# Minibinder substitutions against a stress-response A/B barrel domain-containing protein

The target was a stress-response A/B barrel domain-containing protein from leotiomyceta.

Target sequence: MTVTHIVLFAFKKDAQPSDVKDACVQMLALKDNCLHPTSGKPYIVSSQGGLNNSPEGMSDGHEHGFVVEFASVEDRDYYVHKDPSHTKFKDMVIPLVTGVKVVDFEAGVF

Starting binder sequence: NEQDEEDQRAAIVVFKFAANRVRSLLADPDGDTEEADAALRKMLKYLNDLKRLYKKQGGRNRRLKRTIRRFKREYRELKAANRALKRRRALQ

Structure prediction before any mutation:
């Protein structure tokens, strides 16, 4: 069963726009950089993200969102707990943010 | 003030990331307990920052008080878990 992984970032108000853009580029690059521990090949099925353009005013400062798809719970768990590229990315993004929201789900499971 | 609010939010994020790193390391059979100790020290550093901000606010921020209480419990639990893992490995 595929897993949908949603991440919302609230970047610091004084973060440089170029640093924010680079973090977003690096988030998307994880699709290429995260390699399966057995096959050595990319295991993220899809990844997309962007700047919030919702007019509803409900973002709570989380102006950049990303949707990542994994083929399995096992791949998502490796990504979250062990993947060295993901760990390096987290270390880079931590000083830039004042908030991170994460929601994971399998489609149709409530 | 605005700087204090931003500092509060940033410290919360760093504490959470460090706590997640400890949990990931503890769940890994080959996880490095010394790396977990380093992440635990980071958790404590930012917890203390939050306590200082709470006092600076006159002890009136009820939401921050609840967050600090939750983070203290989490820190103690993860520290104890890493200590227990170290003891088990030393017996092998």
């Amino acid at each position: 069963m595929t897993v949908t992984h949603i991440v919302l970032f609230a970047f610091k108000k004084d973060a440089q726009p170029s640093d924010v853009k680079d973090a977003c580029v690096q988030m998307l690059a994880l699709k290429d950089n995260c390699l399966h521990p057995t096959s050595g090949k990319p295991y993220i099925v899809s990844s997309q993200g962007g700047l919030n353009n919702s007019p509803e005013g409900m973002s709570d400062g989380h102006e950049h969102g990303f949707v990542v798809e994994f083929a399995s719970v096992e791949d998502r768990d490796y990504y979250v707990h062990k993947d060295p590229s993901h760990t390096k990315f987290k270390d880079m993004v931590i000083p830039l943010v004042t908030g991170v929201k994460v929601v994971d789900f399998e489609a149709g499971v409530f | 003030n605005e700087q204090d609010e931003e500092d509060q939010r940033a410290a919360i994020v760093v504490f959470k990331f460090a706590a997640n790193r400890v949990r990931s390391l503890l769940a890994d059979p080959d996880g490095d307990t010394e790396e977990a100790d380093a992440a635990l020290r980071k958790m404590l550093k930012y917890l203390n920052d939050l306590k200082r901000l709470y006092k600076k606010q006159g002890g009136r921020n009820r939401r921050l008080k609840r967050t600090i209480r939750r983070f203290k419990r989490e820190y103690r639990e993860l520290k104890a878990a890493n200590r227990a893992l170290k003891r088990r490995r030393a017996l092998q």

All structures and outcomes described here were predicted by a model, and none was measured experimentally.

## F17→M

In the starting design, F17 on the binder's first helix lay against target I94 and V100. The predicted binding outlook for F17→M was negative, and the starting design remained the incumbent. The variant could not be placed reliably on the target. Methionine is also hydrophobic, but its flexible chain may have offered a less well-defined surface.

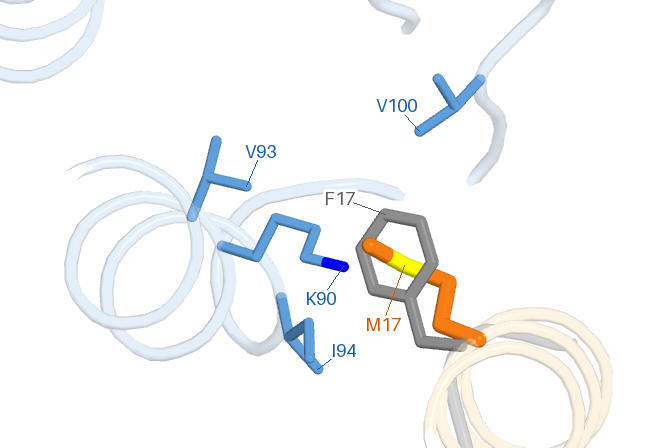
F17→M, with the old side chain in gray, the new one in orange, and target K90, V93, I94 and V100 in blue. In every panel, a dashed line is a polar contact in that particular model; some don't hold up in repeat predictions, and the text doesn't count them.

## N20→F

Binder N20, about a turn further along the helix, had no consistent contact with the target. N20→F was expected to raise affinity greatly, and this design became the incumbent.

The new ring rested against target V80 and H81, probably covering surface that the small, polar asparagine had left exposed. Binder R21 gained a hydrogen bond to the backbone of target H81, while binder E6 lost its bond to the backbone of target K13 and its proximity to target D14.

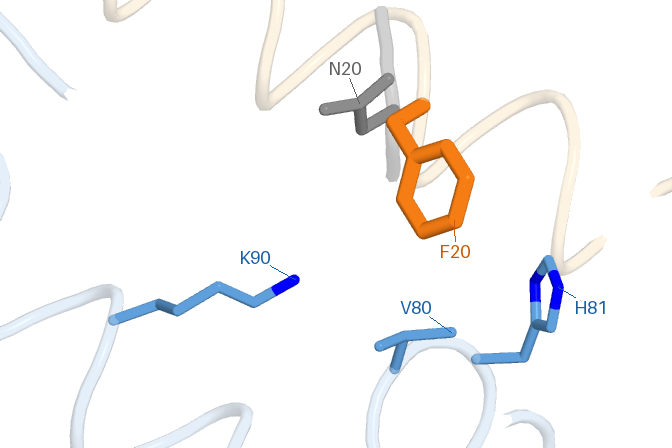
N20→F, shown with target V80, H81 and K90.

## A18→Y

A18, in the binder's first helix, made no persistent contact with the target. Predicted binding after A18→Y was much stronger, and the incumbent now carried A18→Y + N20→F.

The tyrosine only grazed target D91. Binder R21, however, exchanged its bond to target H81 for a salt bridge with D91, and binder E6 regained its bond to the target K13 backbone, near target D14. The benefit may therefore have come partly from a better-seated helix.

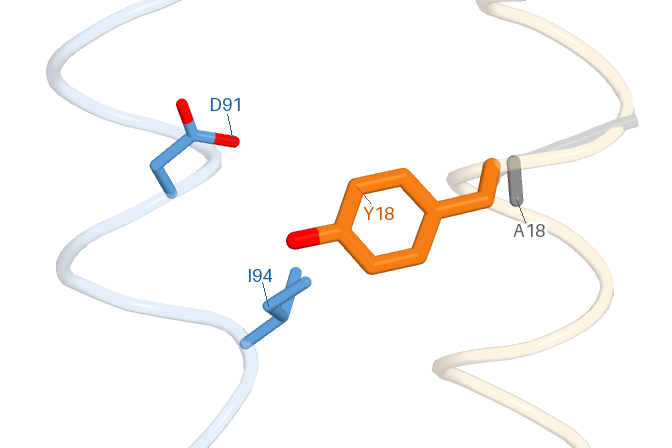
A18→Y beside target D91 and I94.

## F20→Q

Binder F20 lay against target V80 and H81. The modelled outlook for F20→Q was strongly negative, and the incumbent was kept. Glutamine only brushed H81, and binder R9, V13 and D28 lost their respective contacts with target T98, G99 and K82. A polar amide probably could not replace the broad ring, and the scattered losses suggested that this site helped steady the whole interface.

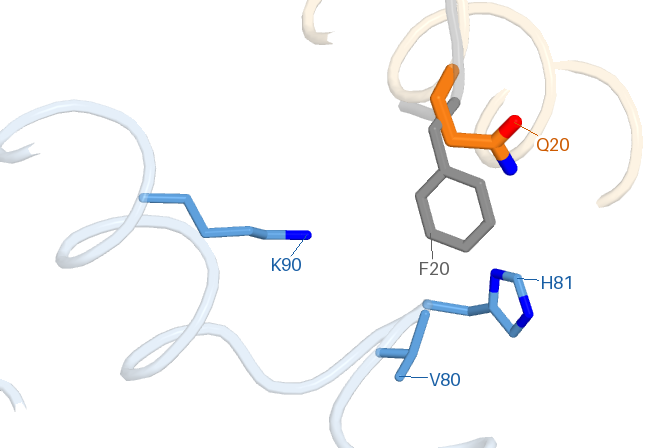
F20→Q, shown with target V80, H81 and K90.

## R21→H

Binder R21 formed a hydrogen bond to the backbone of target T87 and a salt bridge with target D91. R21→H was expected to lower affinity sharply and was not retained. Histidine made only marginal contact with T87, although binder Y18 gained a hydrogen bond to D91. Shorter and mostly uncharged, histidine was probably a poor partner for this charged stretch of target helix.

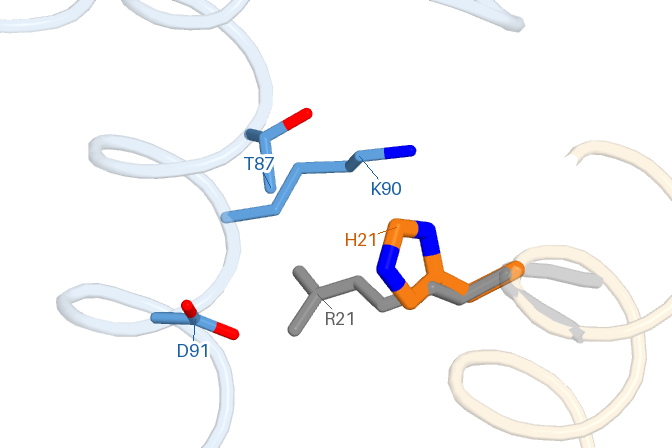
R21→H near target T87, K90 and D91.

## E2→G

E2, near the binder's N-terminus, formed a salt bridge with K13 in a target loop. Computed binding after E2→G was about the same, and the incumbent kept E2. Glycine made no lasting contact, and binder E6 also lost its hydrogen bond to the K13 backbone. These peripheral interactions probably contributed little, as is common where water competes for polar groups.

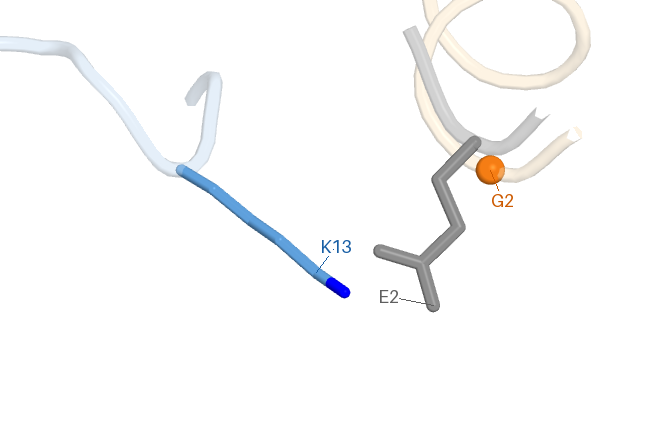
E2→G, shown with target K13.

## V14→M

V14, midway along the binder's first helix, rested on target I94. For V14→M the predicted outlook was strongly negative, so the incumbent stood. The model found no dependable bound arrangement, leaving no contacts to interpret. One possibility was that the longer side chain did not fit where the binder and target helices approached each other.

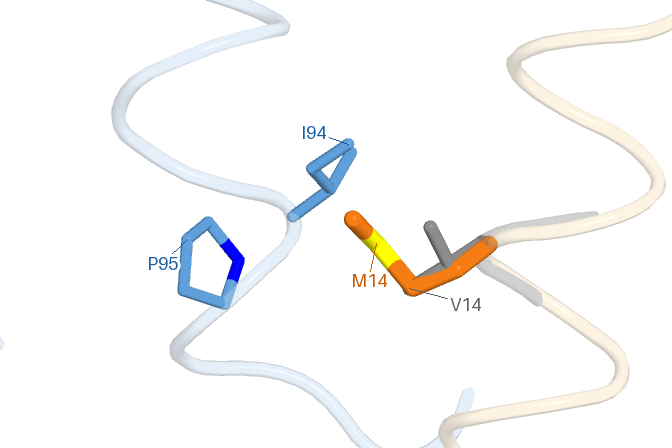
V14→M laid onto the earlier design's pose, with target I94 and P95.

## F17→V

In the incumbent, binder F17 contacted target I94. F17→V was expected to leave affinity essentially intact, and the incumbent was unchanged. Valine sat against target K90 and I94, and binder Y18 gained a hydrogen bond to target D91.

An aromatic ring thus appeared dispensable here, perhaps because a compact, branched side chain also presented a firm nonpolar surface. Methionine had been tried in the starting design, so the two replacements were not directly comparable.

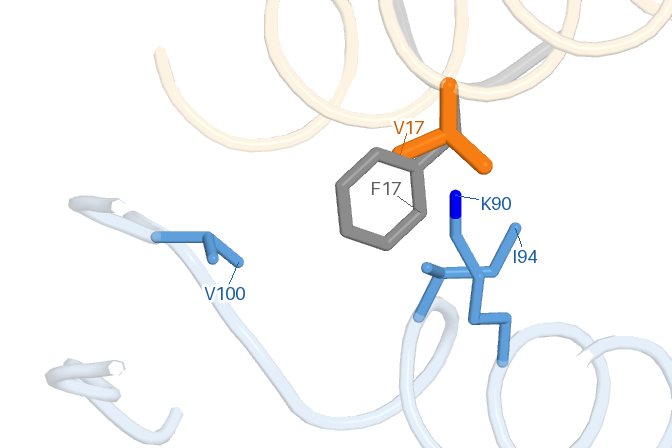
F17→V beside target K90, I94 and V100.

## V14→E

This design placed glutamate at binder position 14, where valine contacted target I94. Modelled binding after V14→E was much weaker, and the substitution was dropped. The binder's position on the target became uncertain. Glutamate probably added both excess length and a poorly solvated charge next to a hydrophobic residue.

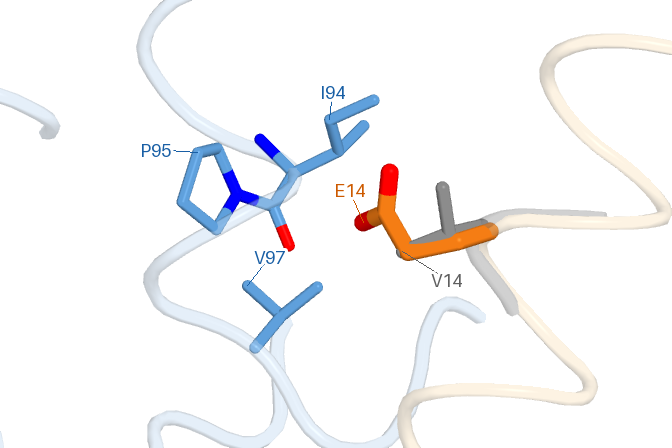
V14→E superimposed on the earlier design's pose, with target I94, P95 and V97.

## Y18→Q

Binder Y18 made only light contact with target D91. The computed outlook for Y18→Q was negative, and tyrosine stayed. Glutamine had no consistent partner on the target. The loss of so faint a contact did not fully explain the result, though the ring's bulk may have helped position neighboring side chains.

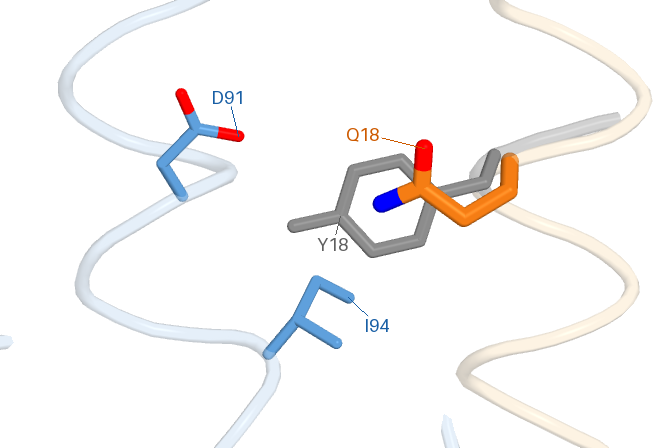
Y18→Q, shown with target D91 and I94.

## V14→K

Lysine replaced binder V14, the valine lying against target I94. V14→K was expected to lower affinity greatly, and the incumbent was retained. The new positive charge sat close to target K12, and binder E6 lost its hydrogen bond to the target K13 backbone. Repulsion probably contributed, but the similar outcomes for neutral methionine and acidic glutamate pointed to size as the shared problem.

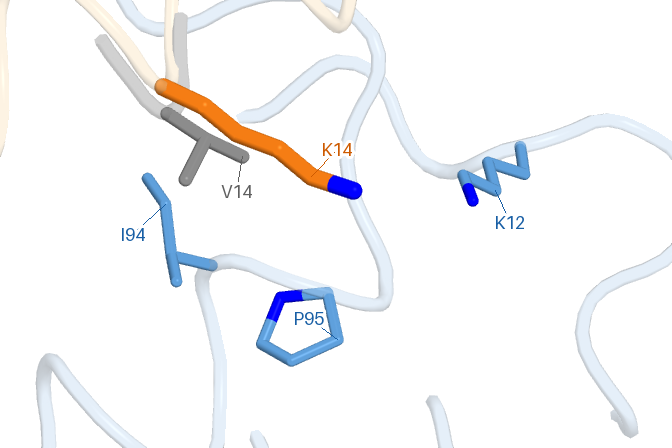
V14→K near target K12, I94 and P95.

## E6→L

Binder E6 hydrogen-bonded to the backbone of target K13, contacted target T98 and lay near the similarly charged target D14. The predicted outlook for E6→L was strongly negative, and the incumbent stood. No reliable complex emerged. Leucine removed a possible repulsion, but its nonpolar side chain probably suited the polar surroundings of this target loop poorly.

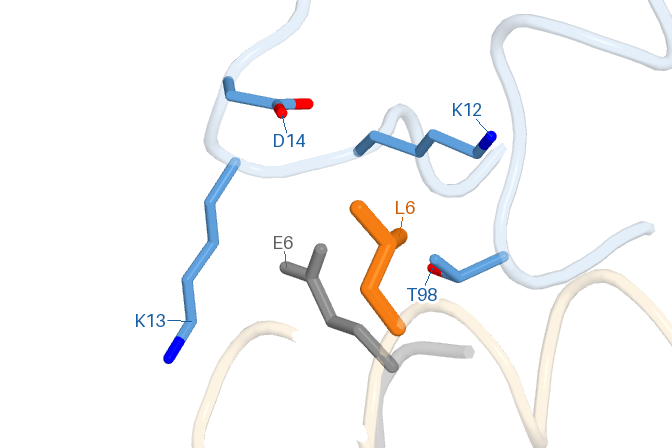
E6→L laid onto the earlier design's pose, with target K12, K13, D14 and T98.

## V14→A

Alanine replaced binder V14, which rested against target I94. Predicted binding after V14→A was stronger, making V14→A + A18→Y + N20→F the incumbent.

Alanine only skimmed I94. Binder Y18 gained a hydrogen bond to target D91, while binder V13 lost its close contact with target G99. Since every longer residue tried here had fared much worse than valine, the small methyl group probably relieved crowding. Alanine's preference for helices may also have helped.

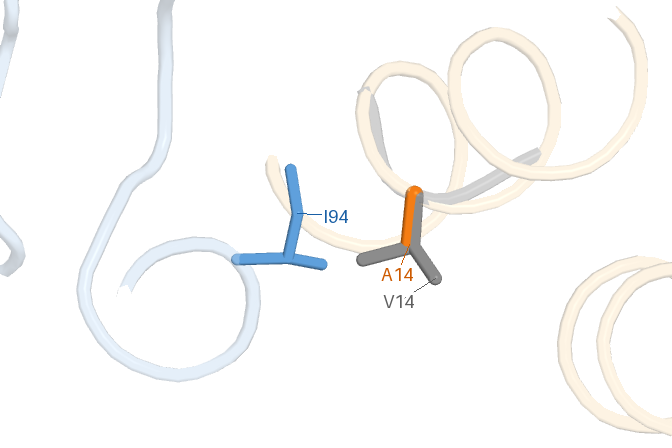
V14→A beside target I94.

## F20→T

The ring of binder F20 covered target V80 and H81. F20→T was expected to lower affinity sharply and was not carried forward. Threonine made no stable contact, and binder S24 and D28 no longer rested against target H81 and K82, respectively. A new hydrogen bond from binder Q3 to target D14 did not compensate. Like asparagine and glutamine, threonine probably offered too little nonpolar surface.

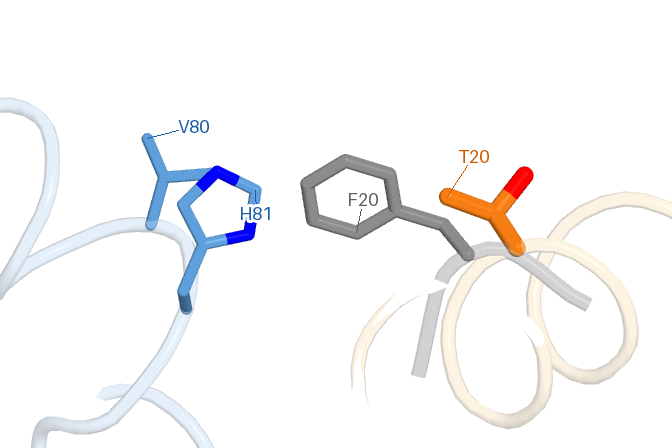
F20→T, shown with target V80 and H81.

## V13→F

Binder V13 loosely bordered target I94, V97, T98, G99 and V100. Modelled binding after V13→F was about the same, so the incumbent kept valine. Phenylalanine pressed more closely against all these residues, but binder R9 lost contact with target T98, and binder D28 with target K82. Binder R21 also came near the like charge of target K90. The local gain was probably offset by these changes elsewhere.

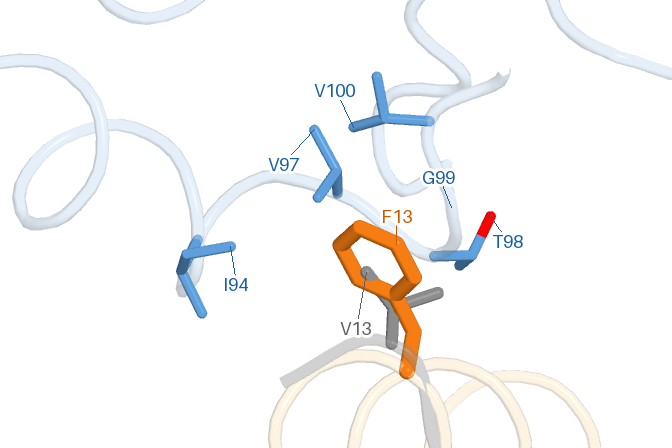
V13→F among target I94, V97, T98, G99 and V100.

## E6→Q

Binder E6 lay against target K13 and T98, bonded to the K13 backbone and sat near the acidic target D14. The predicted outlook for E6→Q was neutral, and the incumbent was unchanged. Glutamine kept only the T98 contact. Relief of repulsion may have balanced the lost hydrogen bond, and the contrast with leucine suggested that polarity mattered more here than charge.

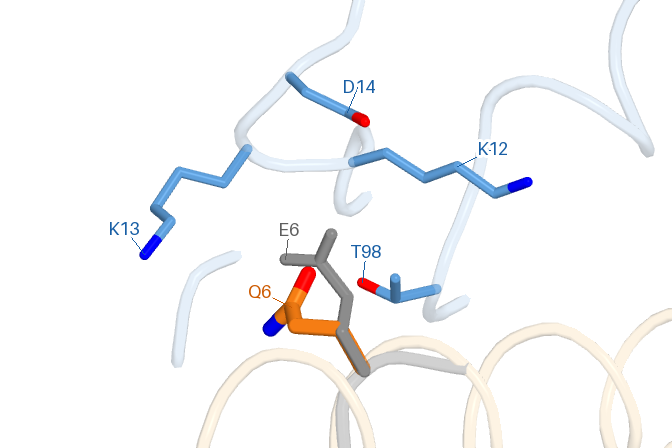
E6→Q near target K12, K13, D14 and T98.

## A10→D

A10, in the binder's first helix, sat against T98 in a target strand. A10→D was expected to lower affinity greatly, and alanine was retained. The model could not settle on a placement for this variant. A larger, charged group was probably hard to accommodate against the strand, and aspartate also tends to destabilize helices.

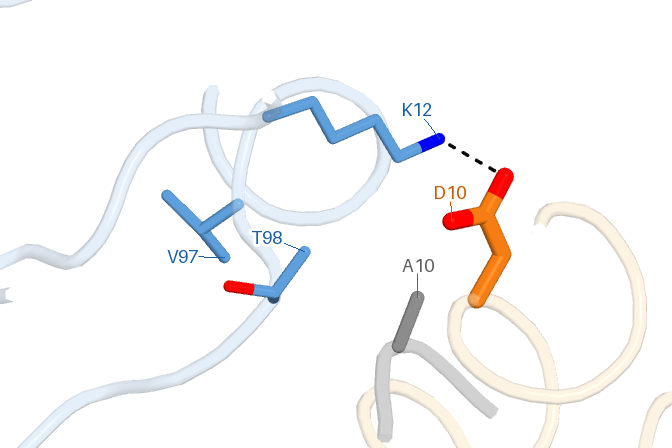
A10→D, shown with target K12, V97 and T98.

## R21→D

Aspartate replaced binder R21, which bonded to the target T87 backbone and paired with target D91. Computed binding after R21→D was weaker, and the incumbent stood.

The aspartate formed a salt bridge with target K90 but lay near the like charge of D91. Binder F17 gained contact with target V100, and binder Y18 with target I94. These additions probably made up only in part for the repulsion and the loss of arginine's interactions.

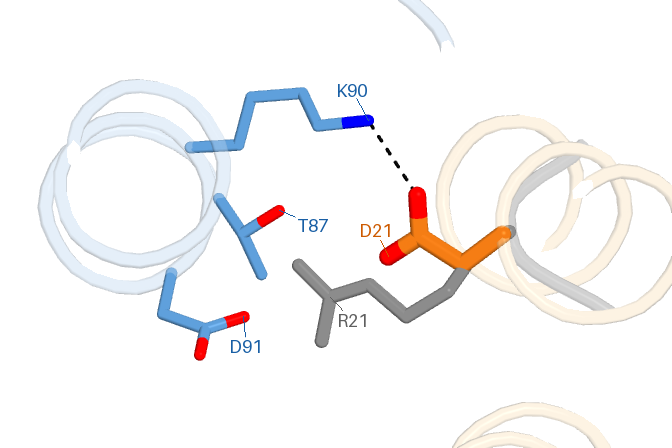
R21→D beside target T87, K90 and D91.

## V14→A + A18→Y + N20→F

The best design overall carried V14→A + A18→Y + N20→F. It was predicted to bind far better than the starting design, and its interface was modelled with confidence.

Final binder sequence: NEQDEEDQRAAIVAFKFYAFRVRSLLADPDGDTEEADAALRKMLKYLNDLKRLYKKQGGRNRRLKRTIRRFKREYRELKAANRALKRRRALQ

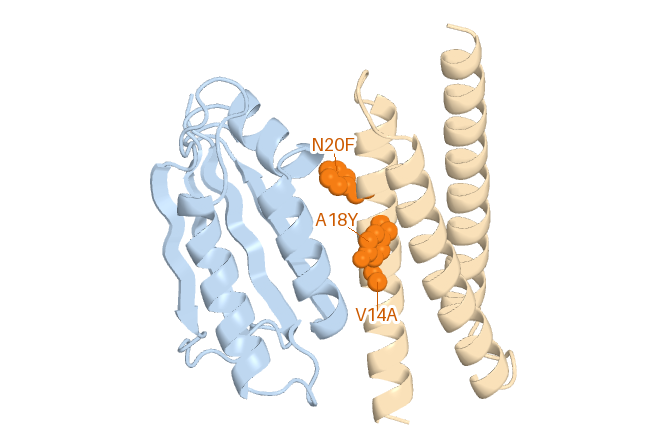
The whole final complex, with the target in pale blue, the binder in pale orange and the side chains that differ from the start as orange spheres.

The predictions favored an interface carried by the binder's first helix. At binder position 20 they preferred a large aromatic side chain against target V80 and H81, with asparagine, glutamine and threonine all far behind. Binder Y18 and R21 were the best residues tried at their positions: both engaged target D91, and the arginine also reached the target T87 backbone. Binder position 17 accepted phenylalanine or valine against target K90 and I94.

Small side chains were favored at binder positions 10 and 14, facing target T98 and I94. Binder position 6 suited a polar residue, glutamate or glutamine, beside the target loop containing K13. Removing the salt bridge of binder E2 or enlarging binder V13 made little predicted difference.

In the binder, the predictions argued most strongly against long or charged residues at position 14, aspartate at 10, leucine at 6, histidine at 21 and smaller polar residues at 20. Methionine at 17, alanine or glutamine at 18 and aspartate at 21 were also disfavored.